# Designing a minibinder for a DUF2989 protein

The target is a DUF2989 domain-containing protein from Gammaproteobacteria.

Target sequence: QERIVAELKQSNSPQALYCLWSQIGDHAARRAFLQLEGKPELETAEMQYALATFYTDRDKPKTIELLHKTLELSNGQPVNIEILKALASNYHALHDKEHAYLWAMIGKEFGVSVASTTEMKRLYGFSQEKFAALDDTASTIAKTIRNGSYTKTTLPKPNEG

Starting binder: MSREFRRFLRRFRRHLRRNPPDSLEEFLRQFFEARRRVFSITSDPAERRAYFQAIFRALLEFR

In silico complex, binder last:
Amino acid sequence: QERIVAELKQSNSPQALYCLWSQIGDHAARRAFLQLEGKPELETAEMQYALATFYTDRDKPKTIELLHKTLELSNGQPVNIEILKALASNYHALHDKEHAYLWAMIGKEFGVSVASTTEMKRLYGFSQEKFAALDDTASTIAKTIRNGSYTKTTLPKPNEG
Amino acid sequence: MSREFRRFLRRFRRHLRRNPPDSLEEFLRQFFEARRRVFSITSDPAERRAYFQAIFRALLEFR
Repeated sequence: QERIVAELKQSNSPQALYCLWSQIGDHAARRAFLQLEGKPELETAEMQYALATFYTDRDKPKTIELLHKTLELSNGQPVNIEILKALASNYHALHDKEHAYLWAMIGKEFGVSVASTTEMKRLYGFSQEKFAALDDTASTIAKTIRNGSYTKTTLPKPNEG
Repeated sequence: MSREFRRFLRRFRRHLRRNPPDSLEEFLRQFFEARRRVFSITSDPAERRAYFQAIFRALLEFR
């Protein structure tokens, strides 16, 4: 174990810093890793997801931002359905009903279990037209995720409320 | 330790026997790949930390 710790400390890679921080409790590695936030070294799906998992219980808007970034950086690789579930869950926790529903329906396209249509109507209370529009949007977004073209700009604009 | 994680860890150790990490880069690649699977096994933060440690220790045995 001490040999691998020495190797990790010599690496300086974001992966090594995260490993030192998360598995060894190295405080300097934590500071160094977080100082890379926003820099090219962390601009991979893997590192953005690691950041999202750090922020999950600390900052839900930040977590959502990082999860979107993770999807954008995945570039058509097999989607990690935990990202889709986490997006729905984080939007739900922020009381963003439209995005919570939207991401639940996107997750359904990838095999995530969802409530029945009747229960969804009760939980979200949208008009029939809004449900239909969000369902169409979810289908479109699911296609962009599958073909590697997802960007956050494909999301519907925030509603008035 | 959950039954699902014990099964995963057994398969992971079998994989490591066949594909031991021969560099730090491969060690880290395998760690993060395995780590991703823990999120689908449990949502409990304490279980996640324990399972990440078990994965890390398994990799140490084969490095």

All structures and outcomes here are model predictions, and experiments could show something different.

## Candidate 1

Problem: Is p.Phe32Asp/p.Phe39Met a predicted upgrade or downgrade from the starting binder, the initial working design?

Solution: A large downgrade, with no reliable bound structure. In the binder's second helix, Phe32 originally nestles among target Gln15, Tyr18, Glu46 and Met47, while Phe39 meets target Tyr49. Aspartate plausibly fits poorly, replacing a hydrophobic ring with negative charge near the target's Glu46.

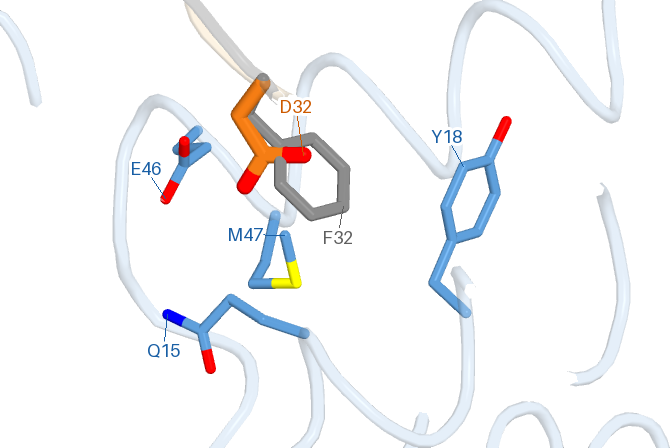
Binder p.Phe32Asp is overlaid on the earlier pose, with the old side chain gray, the new one orange, and target Gln15, Tyr18, Glu46 and Met47 blue. Here and below, any dashes link polar atoms that lie close in one sampled model; a bond that most other predictions lack is treated as absent in the text.

## Candidate 2

Problem: Would you keep p.Phe39Glu/p.Arg63Ser or drop it?

Solution: Keep it; predicted binding improves, making this the working design. Binder Glu39 preserves contact with target Tyr49 and adds a hydrogen bond that phenylalanine cannot form. At the binder's tail, Ser63 gives up a salt bridge to target Glu7 but escapes likely repulsion from target Arg3. Either swap could help.

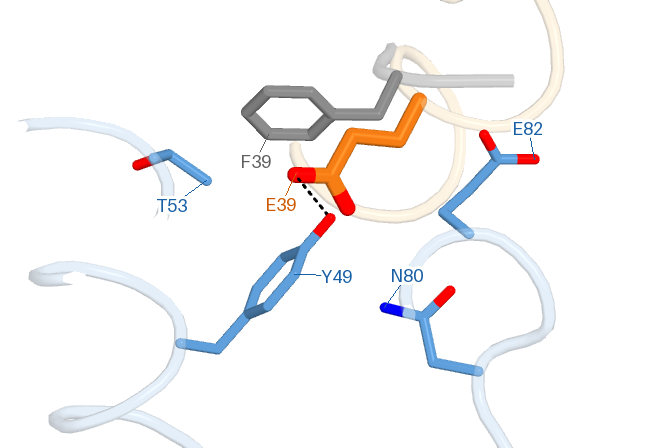
Binder p.Phe39Glu is shown with target Tyr49, Thr53, Asn80 and Glu82.

## Candidate 3

Problem: Should p.Phe56Met/p.Glu61Asp go into affinity maturation?

Solution: No; it seems to undermine predicted binding badly. In the binder's third helix, Phe56 spans target Leu8, Cys19, Gln23 and Ile24, whereas methionine reaches only Gln23. Binder Glu61 merely grazes the target, so losing the ring is the likelier cause.

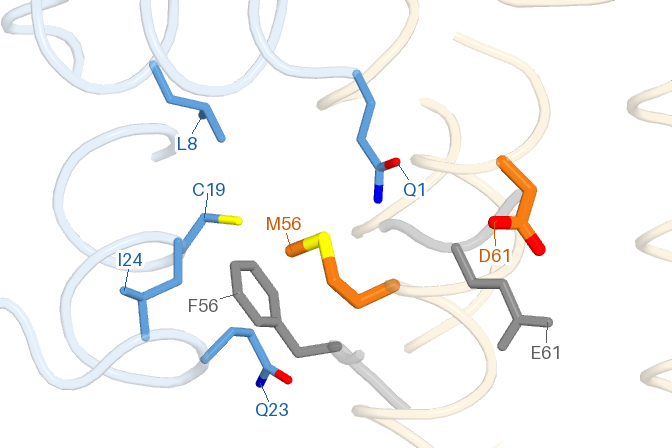
Binder p.Phe56Met/p.Glu61Asp is shown with target Gln1, Leu8, Cys19, Gln23 and Ile24.

## Candidate 4

Problem: For predicted binding, is p.Leu28Trp/p.Gln53Thr an upgrade or a downgrade?

Solution: A steep downgrade, leaving no dependable pose. Binder Leu28 sits against target Gln15, Ala16 and Cys19, where tryptophan may be too bulky. The other swap replaces binder Gln53, which hydrogen-bonds to the backbone of target Gln23, with a shorter side chain.

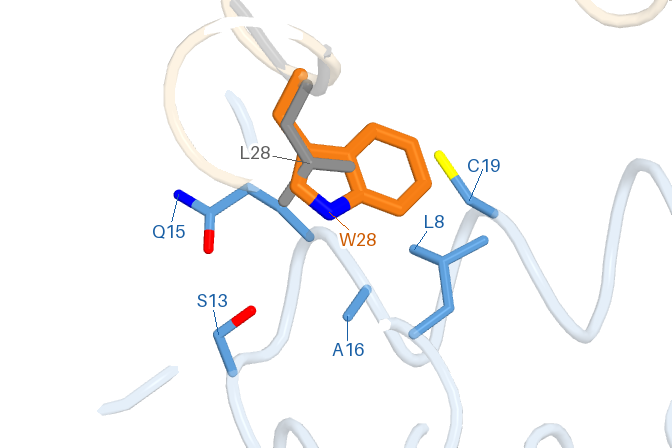
Binder p.Leu28Trp is overlaid on the earlier pose beside target Leu8, Gln15, Ala16 and Cys19.

## Candidate 5

Problem: Would you keep or drop p.Glu39Phe/p.Ser63Gln?

Solution: Drop it; modelled binding suffers. Binder Phe39 still touches target Tyr49 but forfeits the hydrogen bond, while binder Gln63 meets target Ile4 as serine does. This points to the value of Glu39, without isolating it.

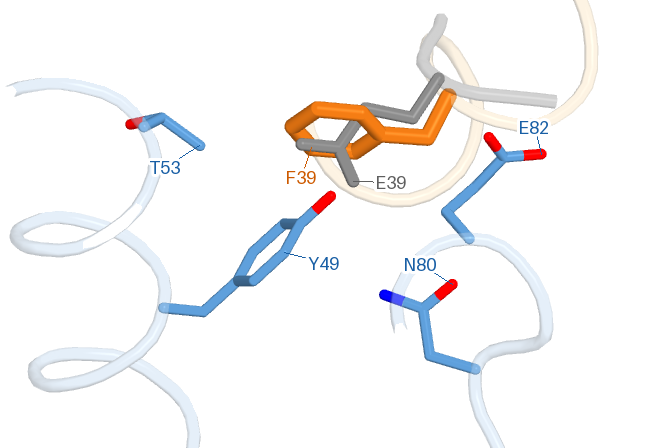
Binder p.Glu39Phe is shown with target Tyr49, Thr53, Asn80 and Glu82.

## Candidate 6

Problem: Does p.Phe32Val/p.Phe52Thr belong in affinity maturation?

Solution: No; computed binding falls sharply. Binder Val32 only brushes target Glu46, abandoning Gln15, Tyr18 and Met47, and binder Arg35 lets go of target Tyr18. Valine is hydrophobic but probably too small. Binder position 52 hardly meets the target with either residue.

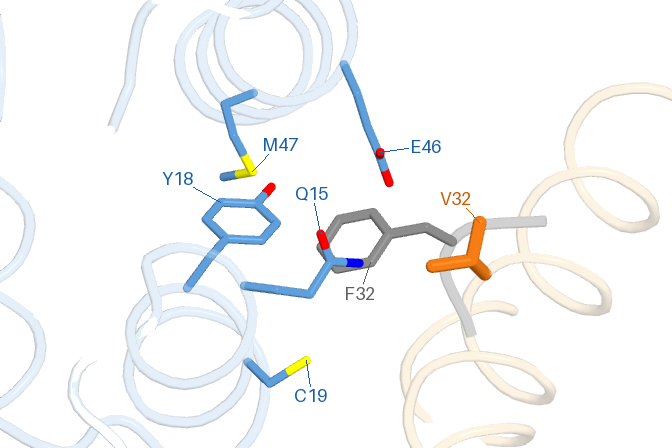
Binder p.Phe32Val is shown with target Gln15, Tyr18, Glu46 and Met47.

## Candidate 7

Problem: Is p.Phe31Trp/p.Phe56Tyr expected to upgrade or downgrade binding?

Solution: An upgrade, and both swaps join the working design. Binder Trp31 retains target Cys19, reaches Tyr18 and hydrogen-bonds to Gln23, adding surface and a donor that phenylalanine lacks. Binder Arg35 switches its hydrogen bond from target Tyr18 to Gln23. Binder Tyr56 holds target Gln23 and Ile24 but releases Leu8 and Cys19.

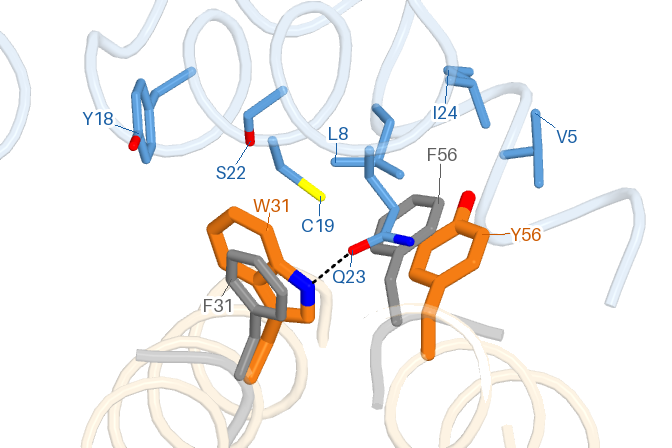
Binder p.Phe31Trp/p.Phe56Tyr is shown with target Leu8, Tyr18, Cys19, Gln23 and Ile24.

## Candidate 8

Problem: Is p.Leu28Met/p.Leu60Tyr one to keep or drop?

Solution: Drop it; predicted binding weakens. Binder Met28 loses leucine's contact with target Leu8, perhaps because its unbranched chain fills the site less well. Binder position 60 also trades target Gln1 for Val5, so the cause remains uncertain.

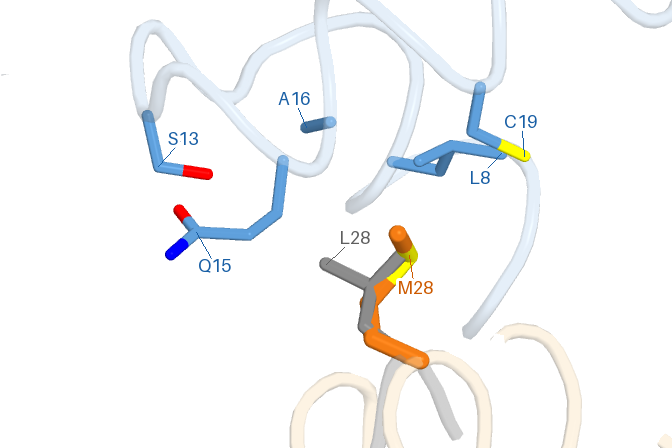
Binder p.Leu28Met is shown with target Leu8, Gln15, Ala16 and Cys19.

## Candidate 9

Problem: Should p.Leu28His/p.Glu61Gln advance to affinity maturation?

Solution: No; it seems to damage modelled binding severely. Binder His28 loses target Cys19, and binder Trp31 and Arg35 lose their hydrogen bonds to target Gln23. A polar ring probably suits this largely hydrophobic patch poorly. Binder position 61 stays peripheral.

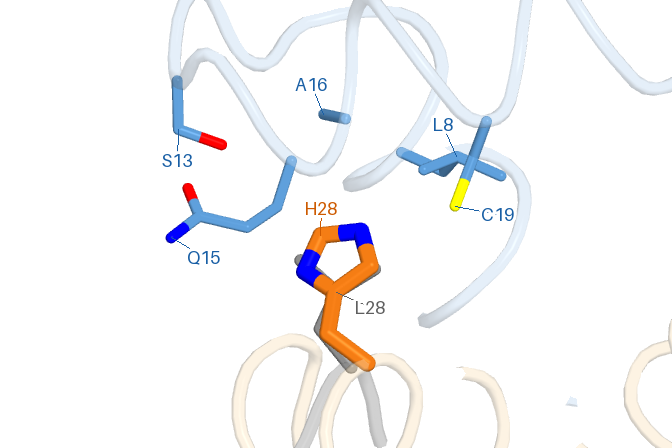
Binder p.Leu28His is shown with target Leu8, Gln15, Ala16 and Cys19.

## Candidate 10

Problem: Is p.Leu24Tyr/p.Trp31Leu a predicted upgrade or downgrade?

Solution: A major downgrade, with no convincing bound arrangement. Binder Leu24, early in the second helix, lies against target Ile4, Glu7 and Leu8, where tyrosine may not fit. Binder Leu31 lacks tryptophan's broad face and hydrogen-bond donor, so either swap could be responsible.

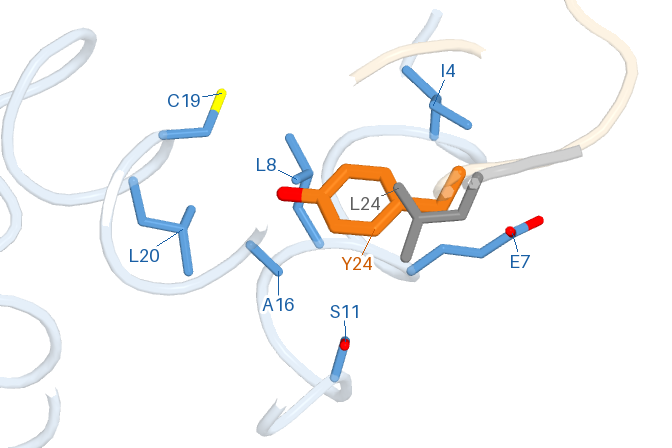
Binder p.Leu24Tyr is overlaid on the earlier pose beside target Ile4, Glu7 and Leu8.

## Candidate 11

Problem: Would you keep p.Leu24Trp/p.Glu39Gln or drop it?

Solution: Drop it; expected binding suffers greatly. Binder Trp24 leaves target Ile4 and reaches Ser11 and Ser13, exchanging a hydrophobic partner for polar ones. Binder Gln39, though shaped like glutamate, loses the hydrogen bond to target Tyr49, hinting that the charge matters.

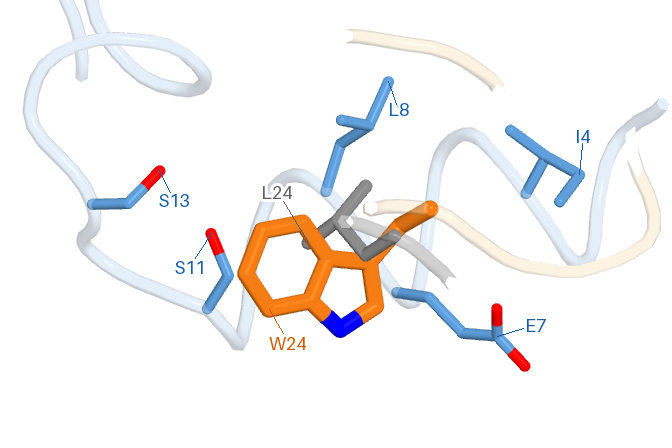
Binder p.Leu24Trp is shown with target Ile4, Glu7, Leu8, Ser11 and Ser13.

## Candidate 12

Problem: Should affinity maturation include p.Phe32Tyr/p.Glu39Tyr?

Solution: No; predicted binding drops steeply. Binder Tyr32 gains a hydrogen bond to the backbone of target Gln15 but loses Glu46. Binder Tyr39 touches target Tyr49 without hydrogen-bonding to it. Three binder hydrogen bonds to target Gln23 also vanish, suggesting that the interface shifts.

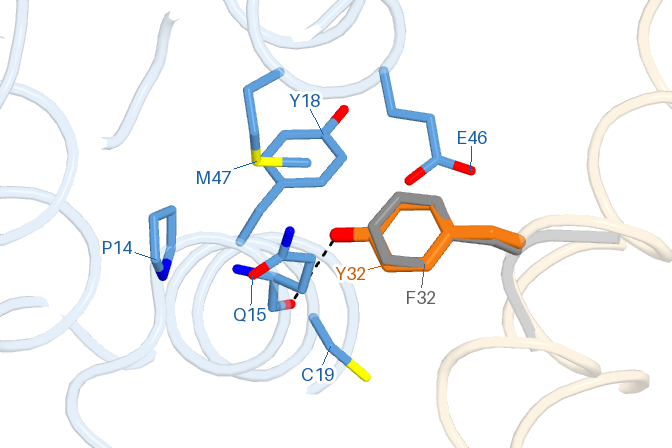
Binder p.Phe32Tyr is shown with target Gln15, Tyr18, Glu46 and Met47.

## Candidate 13

Problem: For computed binding, is p.Tyr56Phe/p.Leu60Ile an upgrade or a downgrade?

Solution: Neither; it is a sideways move, and the working design stands. Binder Phe56 regains target Cys19 and binder Ile60 adds target Ile4, while binder Trp31 loses its hydrogen bond. The ring at position 56 apparently matters more than the hydroxyl.

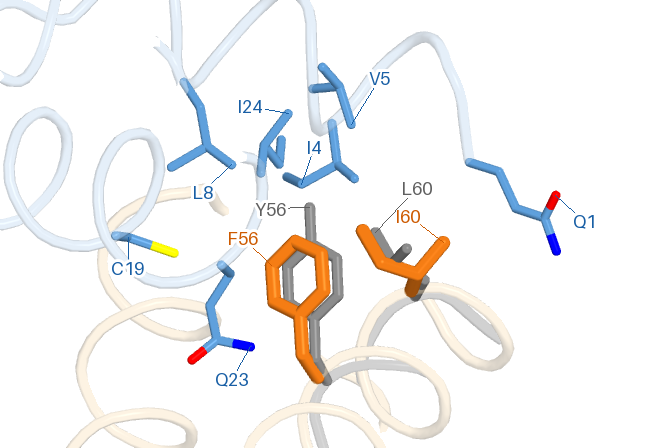
Binder p.Tyr56Phe/p.Leu60Ile is shown with target Gln1, Ile4, Cys19, Gln23 and Ile24.

## Candidate 14

Problem: Would you keep or drop p.Phe27Tyr/p.Glu39Val?

Solution: Drop it; modelled binding is much poorer. Binder position 27 touches target Ile4 with either ring, so its contacts explain little. Binder Val39, short and nonpolar, loses target Tyr49 entirely and meets Glu82 instead, a plausible source of the decline.

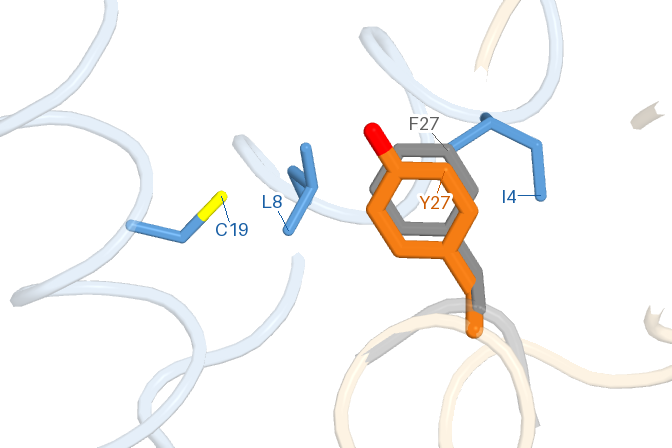
Binder p.Phe27Tyr is shown with target Ile4, Leu8 and Cys19.

## Candidate 15

Problem: Should p.Gln30Lys/p.Trp31Phe go into affinity maturation?

Solution: No; it seems to undermine predicted binding. Binder Phe31 loses tryptophan's contact with target Tyr18 and its hydrogen bond to Gln23, while binder Arg35 returns to target Tyr18. Neither residue at binder position 30 engages the target consistently, which makes losing tryptophan the likelier cause.

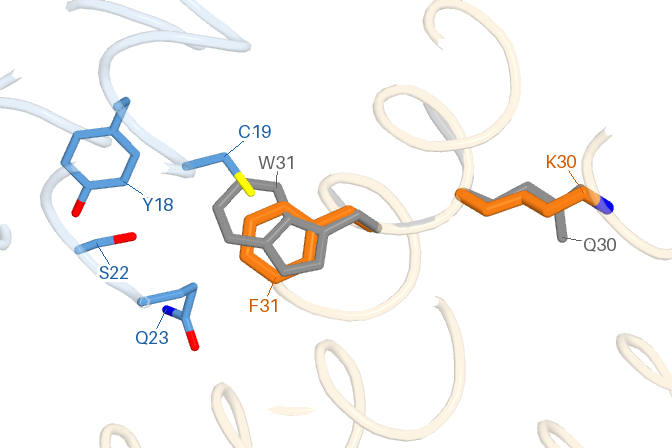
Binder p.Gln30Lys/p.Trp31Phe is shown with target Tyr18, Cys19, Ser22 and Gln23.

## Candidate 16

Problem: Is p.Glu39Ala/p.Tyr56Glu expected to be an upgrade or a downgrade?

Solution: A large downgrade. Binder Ala39 no longer reaches target Tyr49, and binder Glu56 loses target Ile24, a hydrophobic partner ill suited to a charged group. The salt bridge between binder Arg48 and target Glu82 disappears too.

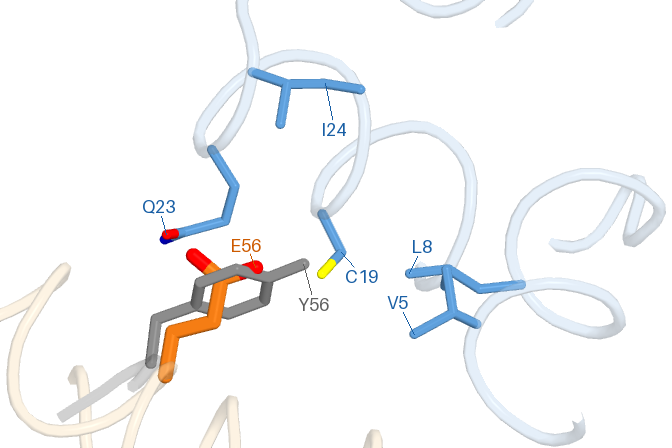
Binder p.Tyr56Glu is shown with target Leu8, Cys19, Gln23 and Ile24.

## What the target wants

Candidate 7 is the best overall, carrying p.Phe31Trp/p.Phe39Glu/p.Phe56Tyr/p.Arg63Ser. It has a confidently modelled interface and far better predicted binding than the starting binder.

Final binder: MSREFRRFLRRFRRHLRRNPPDSLEEFLRQWFEARRRVESITSDPAERRAYFQAIYRALLEFS

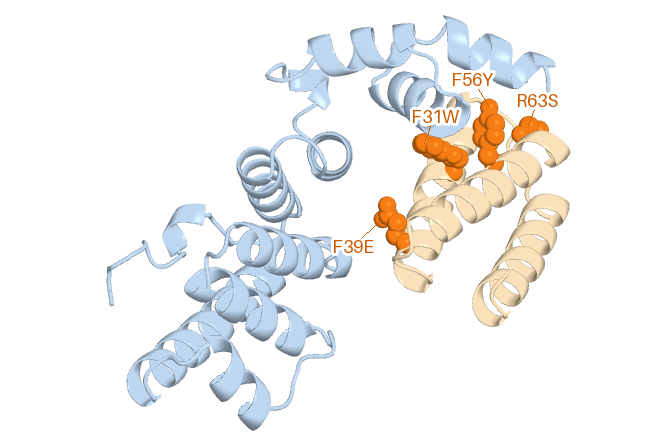
The final complex shows the target in pale blue, the binder in pale orange and the changed side chains as orange spheres.

The predictions favor a hydrophobic face on the binder's second helix. Binder Leu24 and Phe27 cover target Ile4, Leu28 fits among target Leu8, Ala16 and Cys19, and Phe32 rests against target Tyr18 and Met47. They also favor binder Trp31 beside target Tyr18 and Gln23, and tyrosine or phenylalanine at binder position 56 against target Ile24.

Polar contacts complete the modelled interface: binder Glu39 hydrogen-bonds to target Tyr49, binder Arg35 and Gln53 engage target Gln23, and binder Arg48 pairs with target Glu82.

Because the swaps come in pairs, individual effects remain inferences. Still, the predictions argue against rings at binder positions 24 and 28, smaller or more polar residues at 32, losing the ring at 31 or 56, and replacing Glu39.